Minibinder swaps against a bacterial spike base protein

The binder covered a largely nonpolar patch of strands, edged by loops, on a bacterial spike base protein of the RCAP_Rcc01079 family. All structures and binding effects described here were predicted by computer, and none was measured.

Target sequence: MAASRKPVTDSANATAPASGFAAITPHDSTDLTYVTRGVYVGGAGNIVAVDERNNPVTFTGVTAGTVLPIRVRRINSTSTTATSLVALW

Starting binder, 93 residues: SEEEELVERLEELLKMFARKLREKMEDPEQRRGNFRFMFGFMLDQVRELRSKRARRRLIRILRSILAKFRDMPELREDIDEVERELDRLEAES

Co-folded model of the target and the binder:
């Protein structure tokens, strides 16, 4: 279950893909290539983000320039009005 | 090269971010949180680049953008922290 108290050598990203980023095309059924660590929001609006457990969460009124520090697998197109979204992983 | 193209795309992202943070974000704590996240991400990009040329280029870009935030006192400590890490990374390259 929980990693024990082994804080030392194993980095959190030892087996994860290298960091990266890519523009997000919101889609109601297509997942992102990688779960994000953040989502940059270039144009203000609402965002329907689907978390790792496949639960949708709506962020309303997100200000342009915000980086949401969220782990999401997908951004739905329905009800998402924010634009210029970039996945950071 | 692939890494040089990546650095160009990172520069575009960072410039958009910097402009929006300055123009659209009024709350100092919100500015600080977004700044820290984005520059933390950018520092990881520097660490992961394999080409010395690409790394040096990204470091130069980060320093250039950081200079534009010097007039925001709420970011002073964070800017200094990023600059120190850039100094360390540059010395390794």
């Amino acid at each position: 279950m929980a990693a024990s108290r082994k804080p030392v050598t194993d980095s959190a990203n030892a087996t994860a893909p290298a960091s990266g980023f890519a523009a997000i095309t919101p889609h109601d059924s297509t997942d992102l290539t990688y779960v994000t660590r953040g989502v940059y929001v270039g144009g203000a609006g609402n965002i329907v983000a689907v978390d790792e457990r496949n639960n949708p969460v709506t962020f309303t009124g997100v200000t342009a320039g915000t980086v949401l520090p969220i782990r999401v697998r997908r951004i739905n197109s329905t009800s998402t009005t924010a634009t210029s979204l970039v996945a950071l992983w | 090269s692939e890494e040089e193209e990546l650095v160009e795309r990172l520069e575009e992202l960072l410039k958009m971010f910097a402009r929006k943070l300055r123009e659209k974000m009024e709350d100092p704590e919100q500015r600080r949180g977004n700044f820290r996240f984005m520059f933390g991400f950018m520092l990881d990009q520097v660490r992961e680049l394999r080409s010395k040329r690409a790394r040096r280029r990204l470091i130069r870009i980060l320093r250039s953008i950081l200079a534009k935030f010097r007039d925001m006192p709420e970011l002073r400590e964070d800017i200094d922290e990023v600059e120190r890490e850039l100094d360390r990374l540059e010395a390794e390259s």

The binder's first helix lay against target F21, Y40 and A64. Its second ran from target T66 and V67 past L88 and R37 to S19. Each candidate was made from, and compared with, the best design so far, called the parent sequence. Swaps always refer to binder residues.

The first candidate, K20->R, ranked far lower. The lysine, in the first helix, had rested on target A64 and G65. Arginine kept those contacts and added a hydrogen bond to the backbone of target G42, so the contacts did not explain the drop.

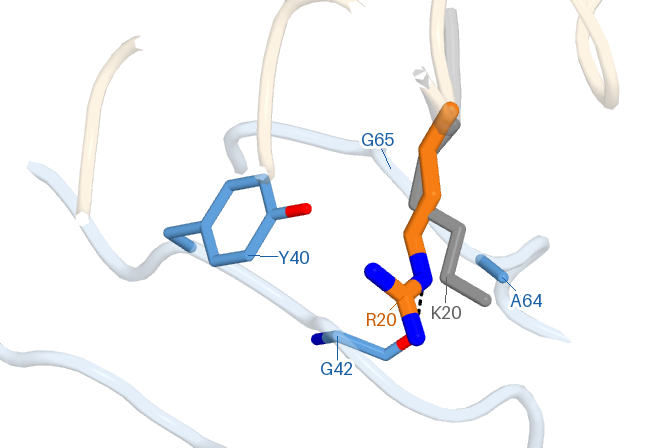
K20->R near target Y40, G42, A64 and G65, with the old side chain gray, the new one orange and target residues blue. The close-ups each come from a single predicted structure, whose polar contacts are dashed; the discussion ignores those that don't recur across predictions.

With R9->M and F37->V together, computed binding went down sharply, and no reliable placement emerged. Binder R9 had hydrogen-bonded to the backbone of target F21, while binder F37, in the second helix, had covered target R37, G38, V67, P69 and L88. Either swap could have been responsible.

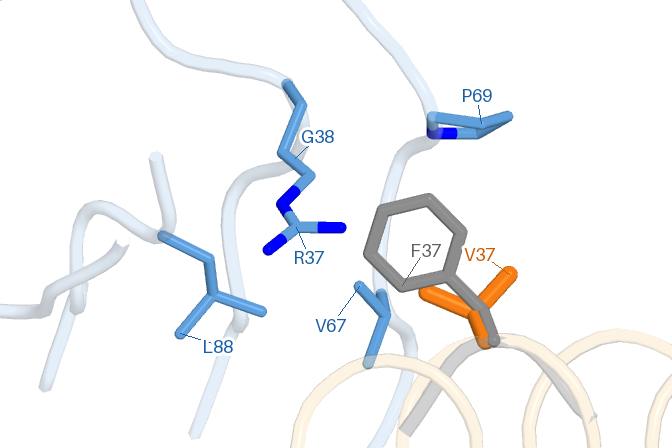
F37->V, laid onto the earlier pose, with target R37, V67, P69 and L88.

N34->L made the modelled interface deteriorate severely. This second-helix asparagine had touched target T66 and hydrogen-bonded to the backbone of target V67. Leucine's side chain cannot form such a bond, which may explain why the binder's position became uncertain.

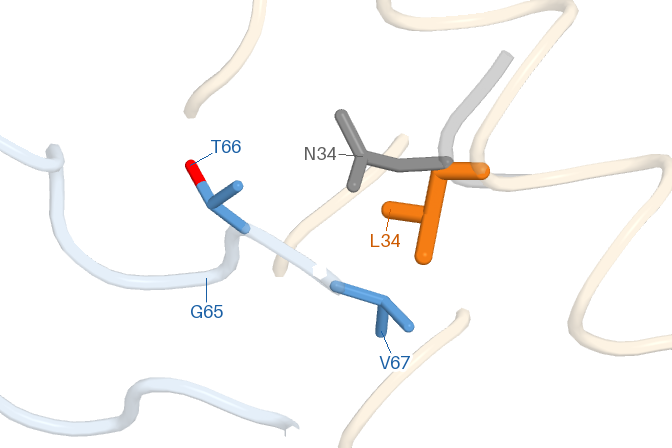
N34->L beside target G65, T66 and V67.

F41->L ranked far lower. The ring had sat against target G20, F21 and L88, and the model could not place the leucine version with confidence. A broad, flat side chain probably filled this spot better than a smaller, branched one.

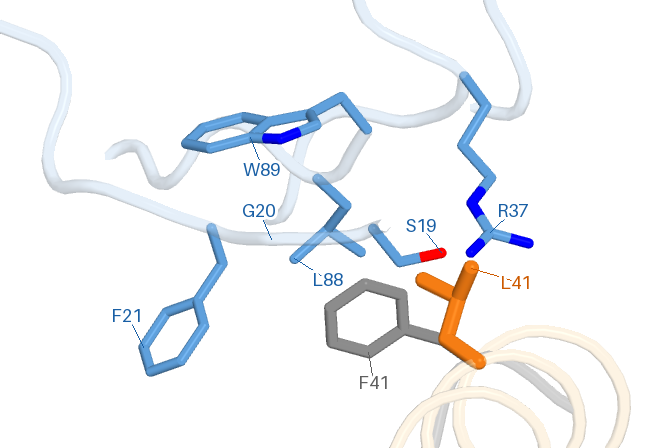
F41->L, laid onto the earlier pose, with target G20, F21 and L88.

For N34->R, computed binding fell steeply. No dependable complex formed. Arginine can donate hydrogen bonds, but it was probably too long to replace asparagine so close to the backbone of target V67.

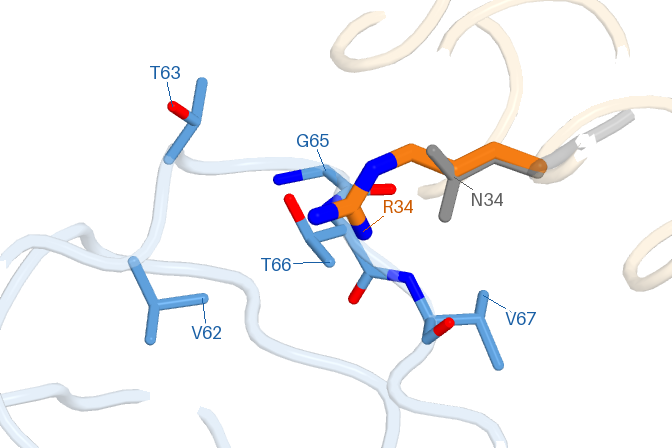
N34->R, laid onto the earlier pose, with target T63, T66 and V67.

The candidate with F37->L ranked lower. Leucine still touched target V67 and P69 but no longer reached target R37, G38 or L88. The reduced coverage may have been costly in this parent sequence.

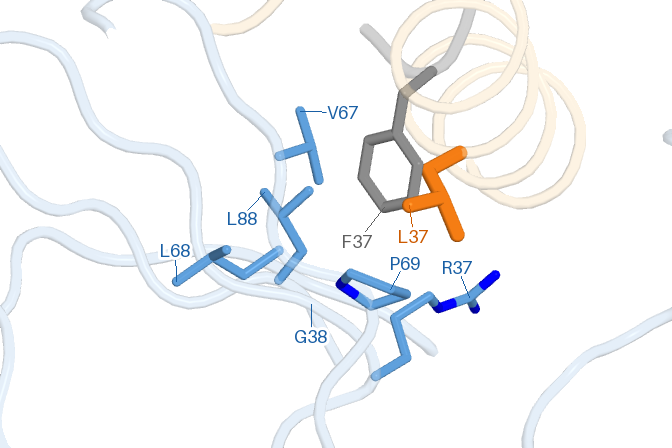
F37->L among target R37, V67, P69 and L88.

G33->I raised computed binding and entered the parent sequence. Neither residue had a lasting target contact, but elsewhere binder M16 now met target Y40 and binder Q45 hydrogen-bonded to target S19. Both contacts had also appeared with K20->R, so they were an incomplete explanation. Replacing flexible glycine may have steadied the second helix.

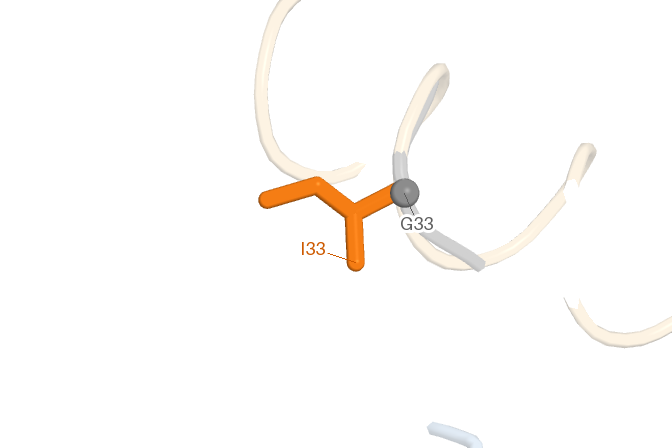
G33->I, with no target residue close enough to be drawn.

L6->Q combined with F37->M ranked far lower. In the first helix, leucine had leaned on target F21, which the polar glutamine only grazed. Methionine at 37 kept just target V67 and P69. Packing thinned at both sites, and their shares of the loss could not be separated.

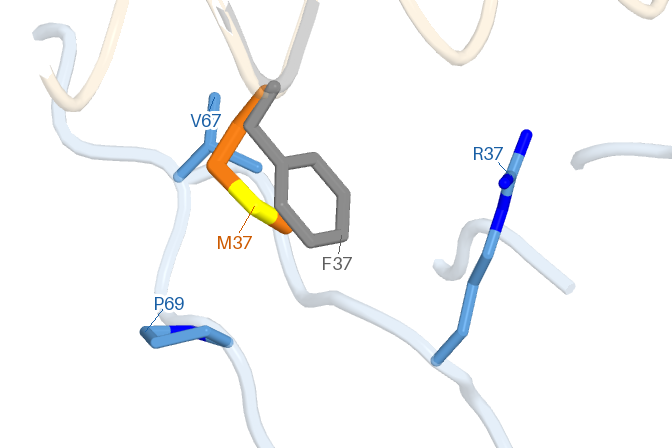
F37->M near target R37, V67 and P69, with the old binder laid onto the new pose.

After M25->S, the modelled interface deteriorated. From the loop between the helices, methionine had reached target G65 and T66, whereas serine merely brushed target A64. Binder L13 also lost target Y40, and binder K24 lost target A64. The long side chain seemed to help seat this end of the binder.

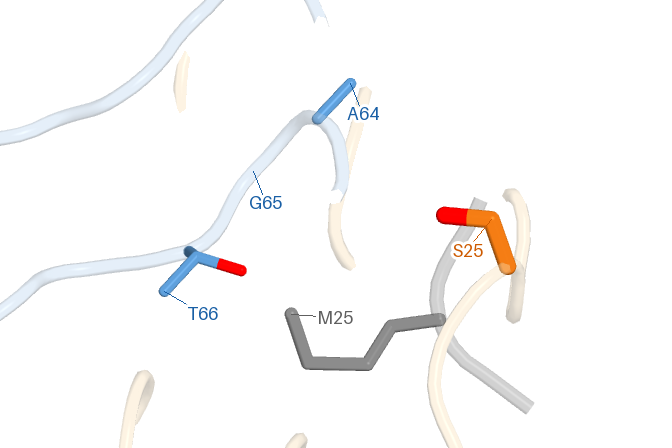
M25->S beside target A64, G65 and T66.

Pairing R9->N with F41->P sent computed binding far down and left no convincing arrangement. Both original residues had touched target F21. Proline removed the ring at 41 and probably disrupted the second helix, although its effect was not tested alone.

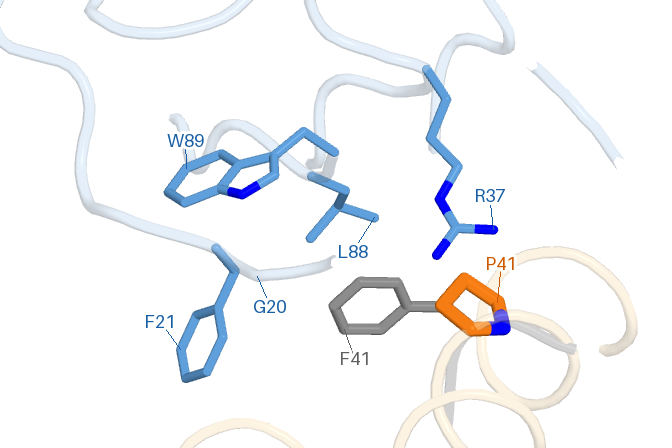
F41->P, laid onto the earlier pose, with target G20, F21 and L88.

F37->Q ranked far below the parent sequence. The binder could no longer be placed reliably. A long polar side chain may have been a poor substitute for the ring over nonpolar target V67, P69 and L88.

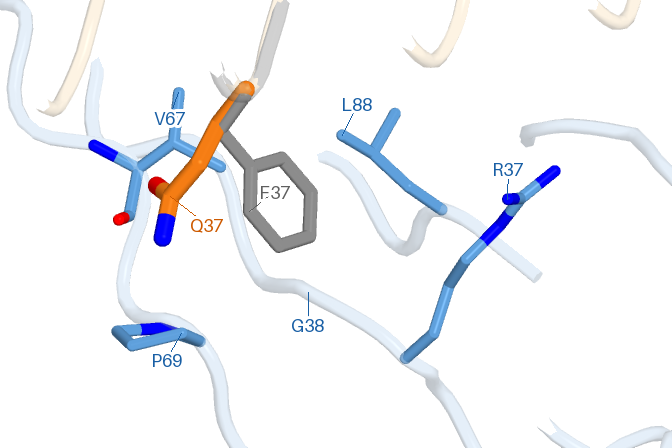
F37->Q, laid onto the earlier pose, with target V67, P69 and L88.

With L6->R and N34->S, the modelled interface improved, and both were kept. Binder R6 traded packing on target F21 for a hydrogen bond to the backbone of target S19. The small serine preserved the bond to the backbone of target V67 and fitted against target T66 and V67. Binder M38 also gained target Y40 and V67, and the backbone of binder M16 bonded to target Y40. Closer seating was plausible, but neither swap could be credited alone.

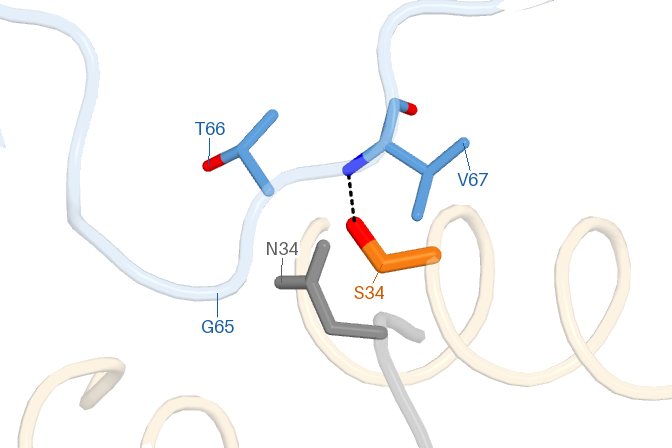
N34->S beside target G65, T66 and V67.

The combination of F37->I and M38->Q ranked far lower. It yielded no trustworthy complex. Along with removing the ring at 37, it put a polar amide where methionine had lain on target Y40 and V67, and either change might have mattered.

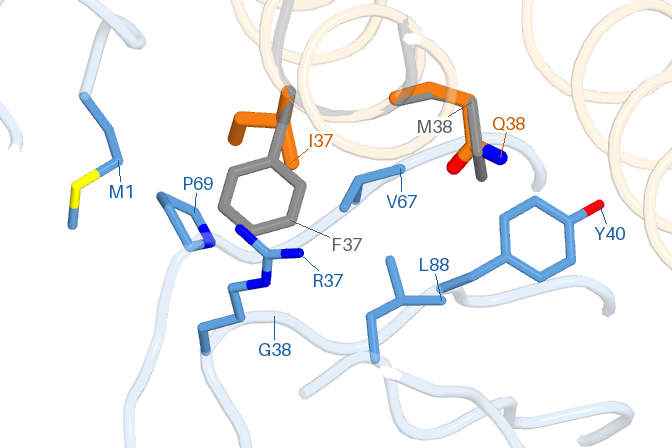
F37->I and M38->Q, laid onto the earlier pose, with target Y40, V67, P69 and L88.

Computed binding dropped heavily with S34->I. The serine's bond to the backbone of target V67 was no longer possible, and the binder's placement was unresolved. Together with the leucine and arginine results, this suggested a tight site suited to a short hydrogen-bonding side chain.

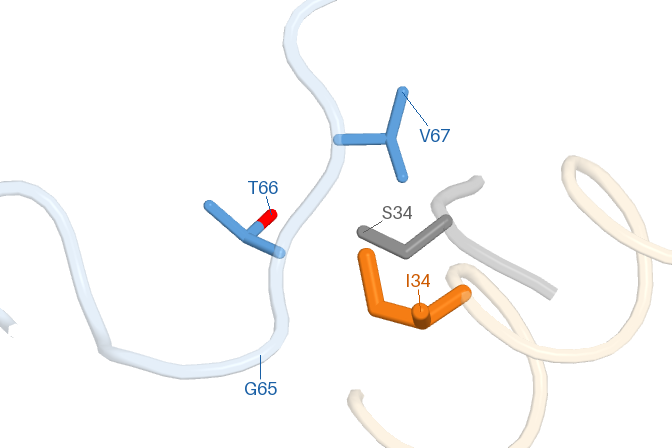
S34->I beside target G65, T66 and V67.

L13->V ranked lower. From the first helix, leucine had spanned target F21, Y40 and V86, but valine reached only F21. Binder R9 also lost its hydrogen bond. Valine was apparently too short to bridge this nonpolar surface.

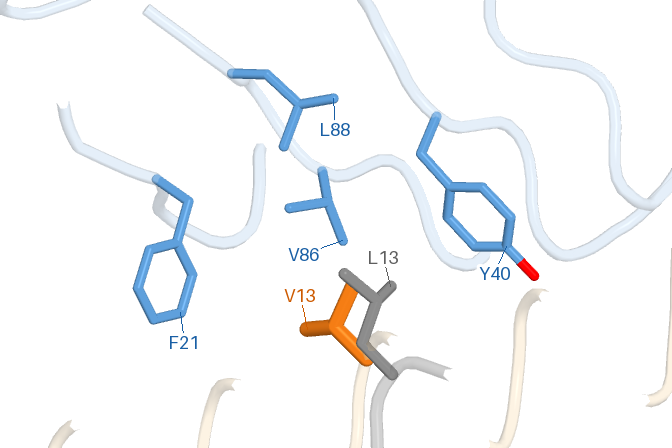
L13->V among target F21, Y40, V86 and L88.

For M16->D, computed binding went up, and the swap was carried forward. Methionine had packed against target Y40. Aspartate kept the backbone hydrogen bond to that tyrosine and added one from its side chain, a plausible source of the gain. Nearby, the backbone of binder F17 bonded to target Y40 and binder K20 to the backbone of target G42, although binder L13 slipped off target F21.

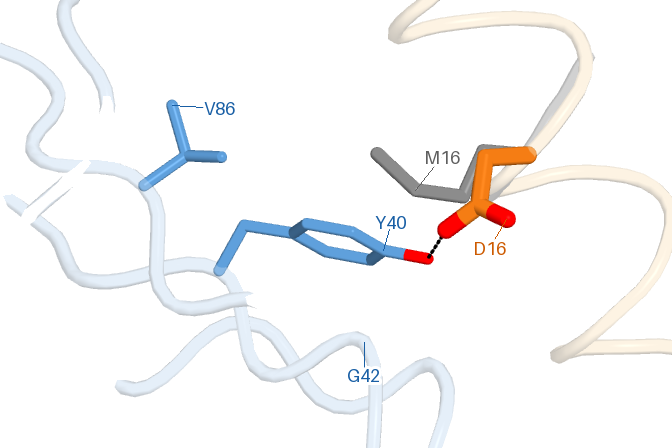
M16->D near target Y40, G42 and V86.

The candidate carrying L10->A, Q30->M and F37->T ranked higher and became the parent sequence. Alanine still touched target F21, and position 30 went from skimming target T63 to skimming target T66. Threonine retained only target V67 and P69, while binder I33 gained target P69 and binder L13 regained target F21. Smaller side chains may have let the helices resettle. No single swap was isolated, but the ring at 37 was evidently dispensable in this setting.

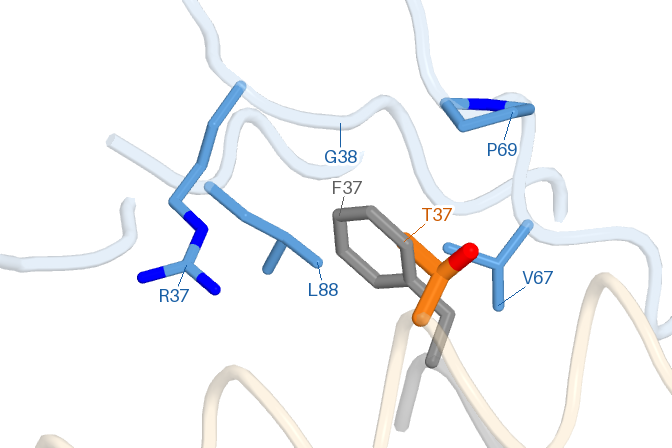
F37->T among target R37, V67, P69 and L88.

R9->E left computed binding about level and was not adopted. Glutamate lost the hydrogen bond to the backbone of target F21 but still lay against that residue. Neither the bond nor the positive charge seemed essential here.

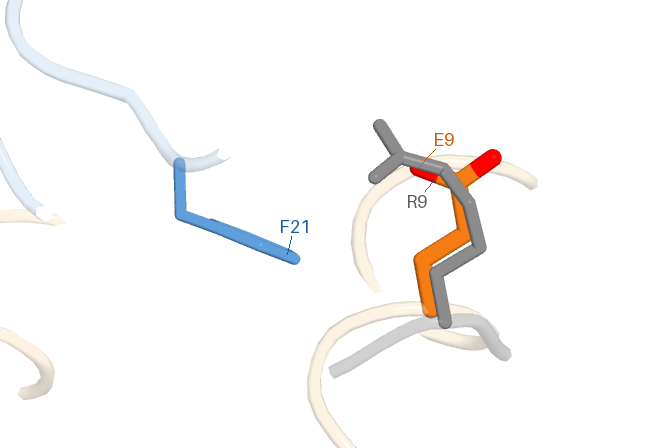
R9->E beside target F21.

The best design carried L6->R, L10->A, M16->D, Q30->M, G33->I, N34->S and F37->T. It ranked far higher than the start, and its interface was predicted with confidence.

Final sequence: SEEEERVERAEELLKDFARKLREKMEDPEMRRISFRTMFGFMLDQVRELRSKRARRRLIRILRSILAKFRDMPELREDIDEVERELDRLEAES

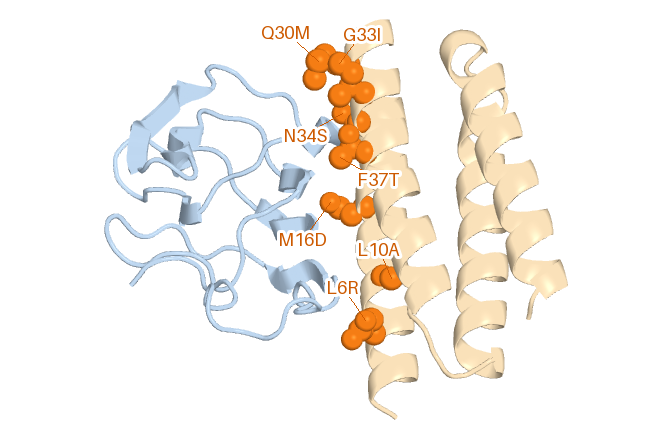
The whole final complex, with the target pale blue, the binder pale orange and side chains that differ from the start as orange spheres.

Overall, the predictions favored nonpolar cover over target F21, Y40, V67 and L88, with an aromatic ring at binder position 41, leucine's reach at 13 and a long side chain at loop position 25. Binder F17 and M38 also packed in this region, though neither was tested alone. The favored polar residues were serine or asparagine at 34, facing the backbone of target V67, and aspartate at 16, facing target Y40. Binder D44 formed a salt bridge with target R37, and binder Q45 and E48 bonded to target S19, but these were never varied.

Isoleucine was preferred to glycine at binder position 33, and position 9 tolerated a charge reversal. Position 37 appeared to depend on its surroundings, since leucine or glutamine alone ranked below phenylalanine while threonine succeeded alongside other swaps. The predictions argued against bulky residues at 34, arginine at 20, and shortening the side chains at 13, 25 or 41.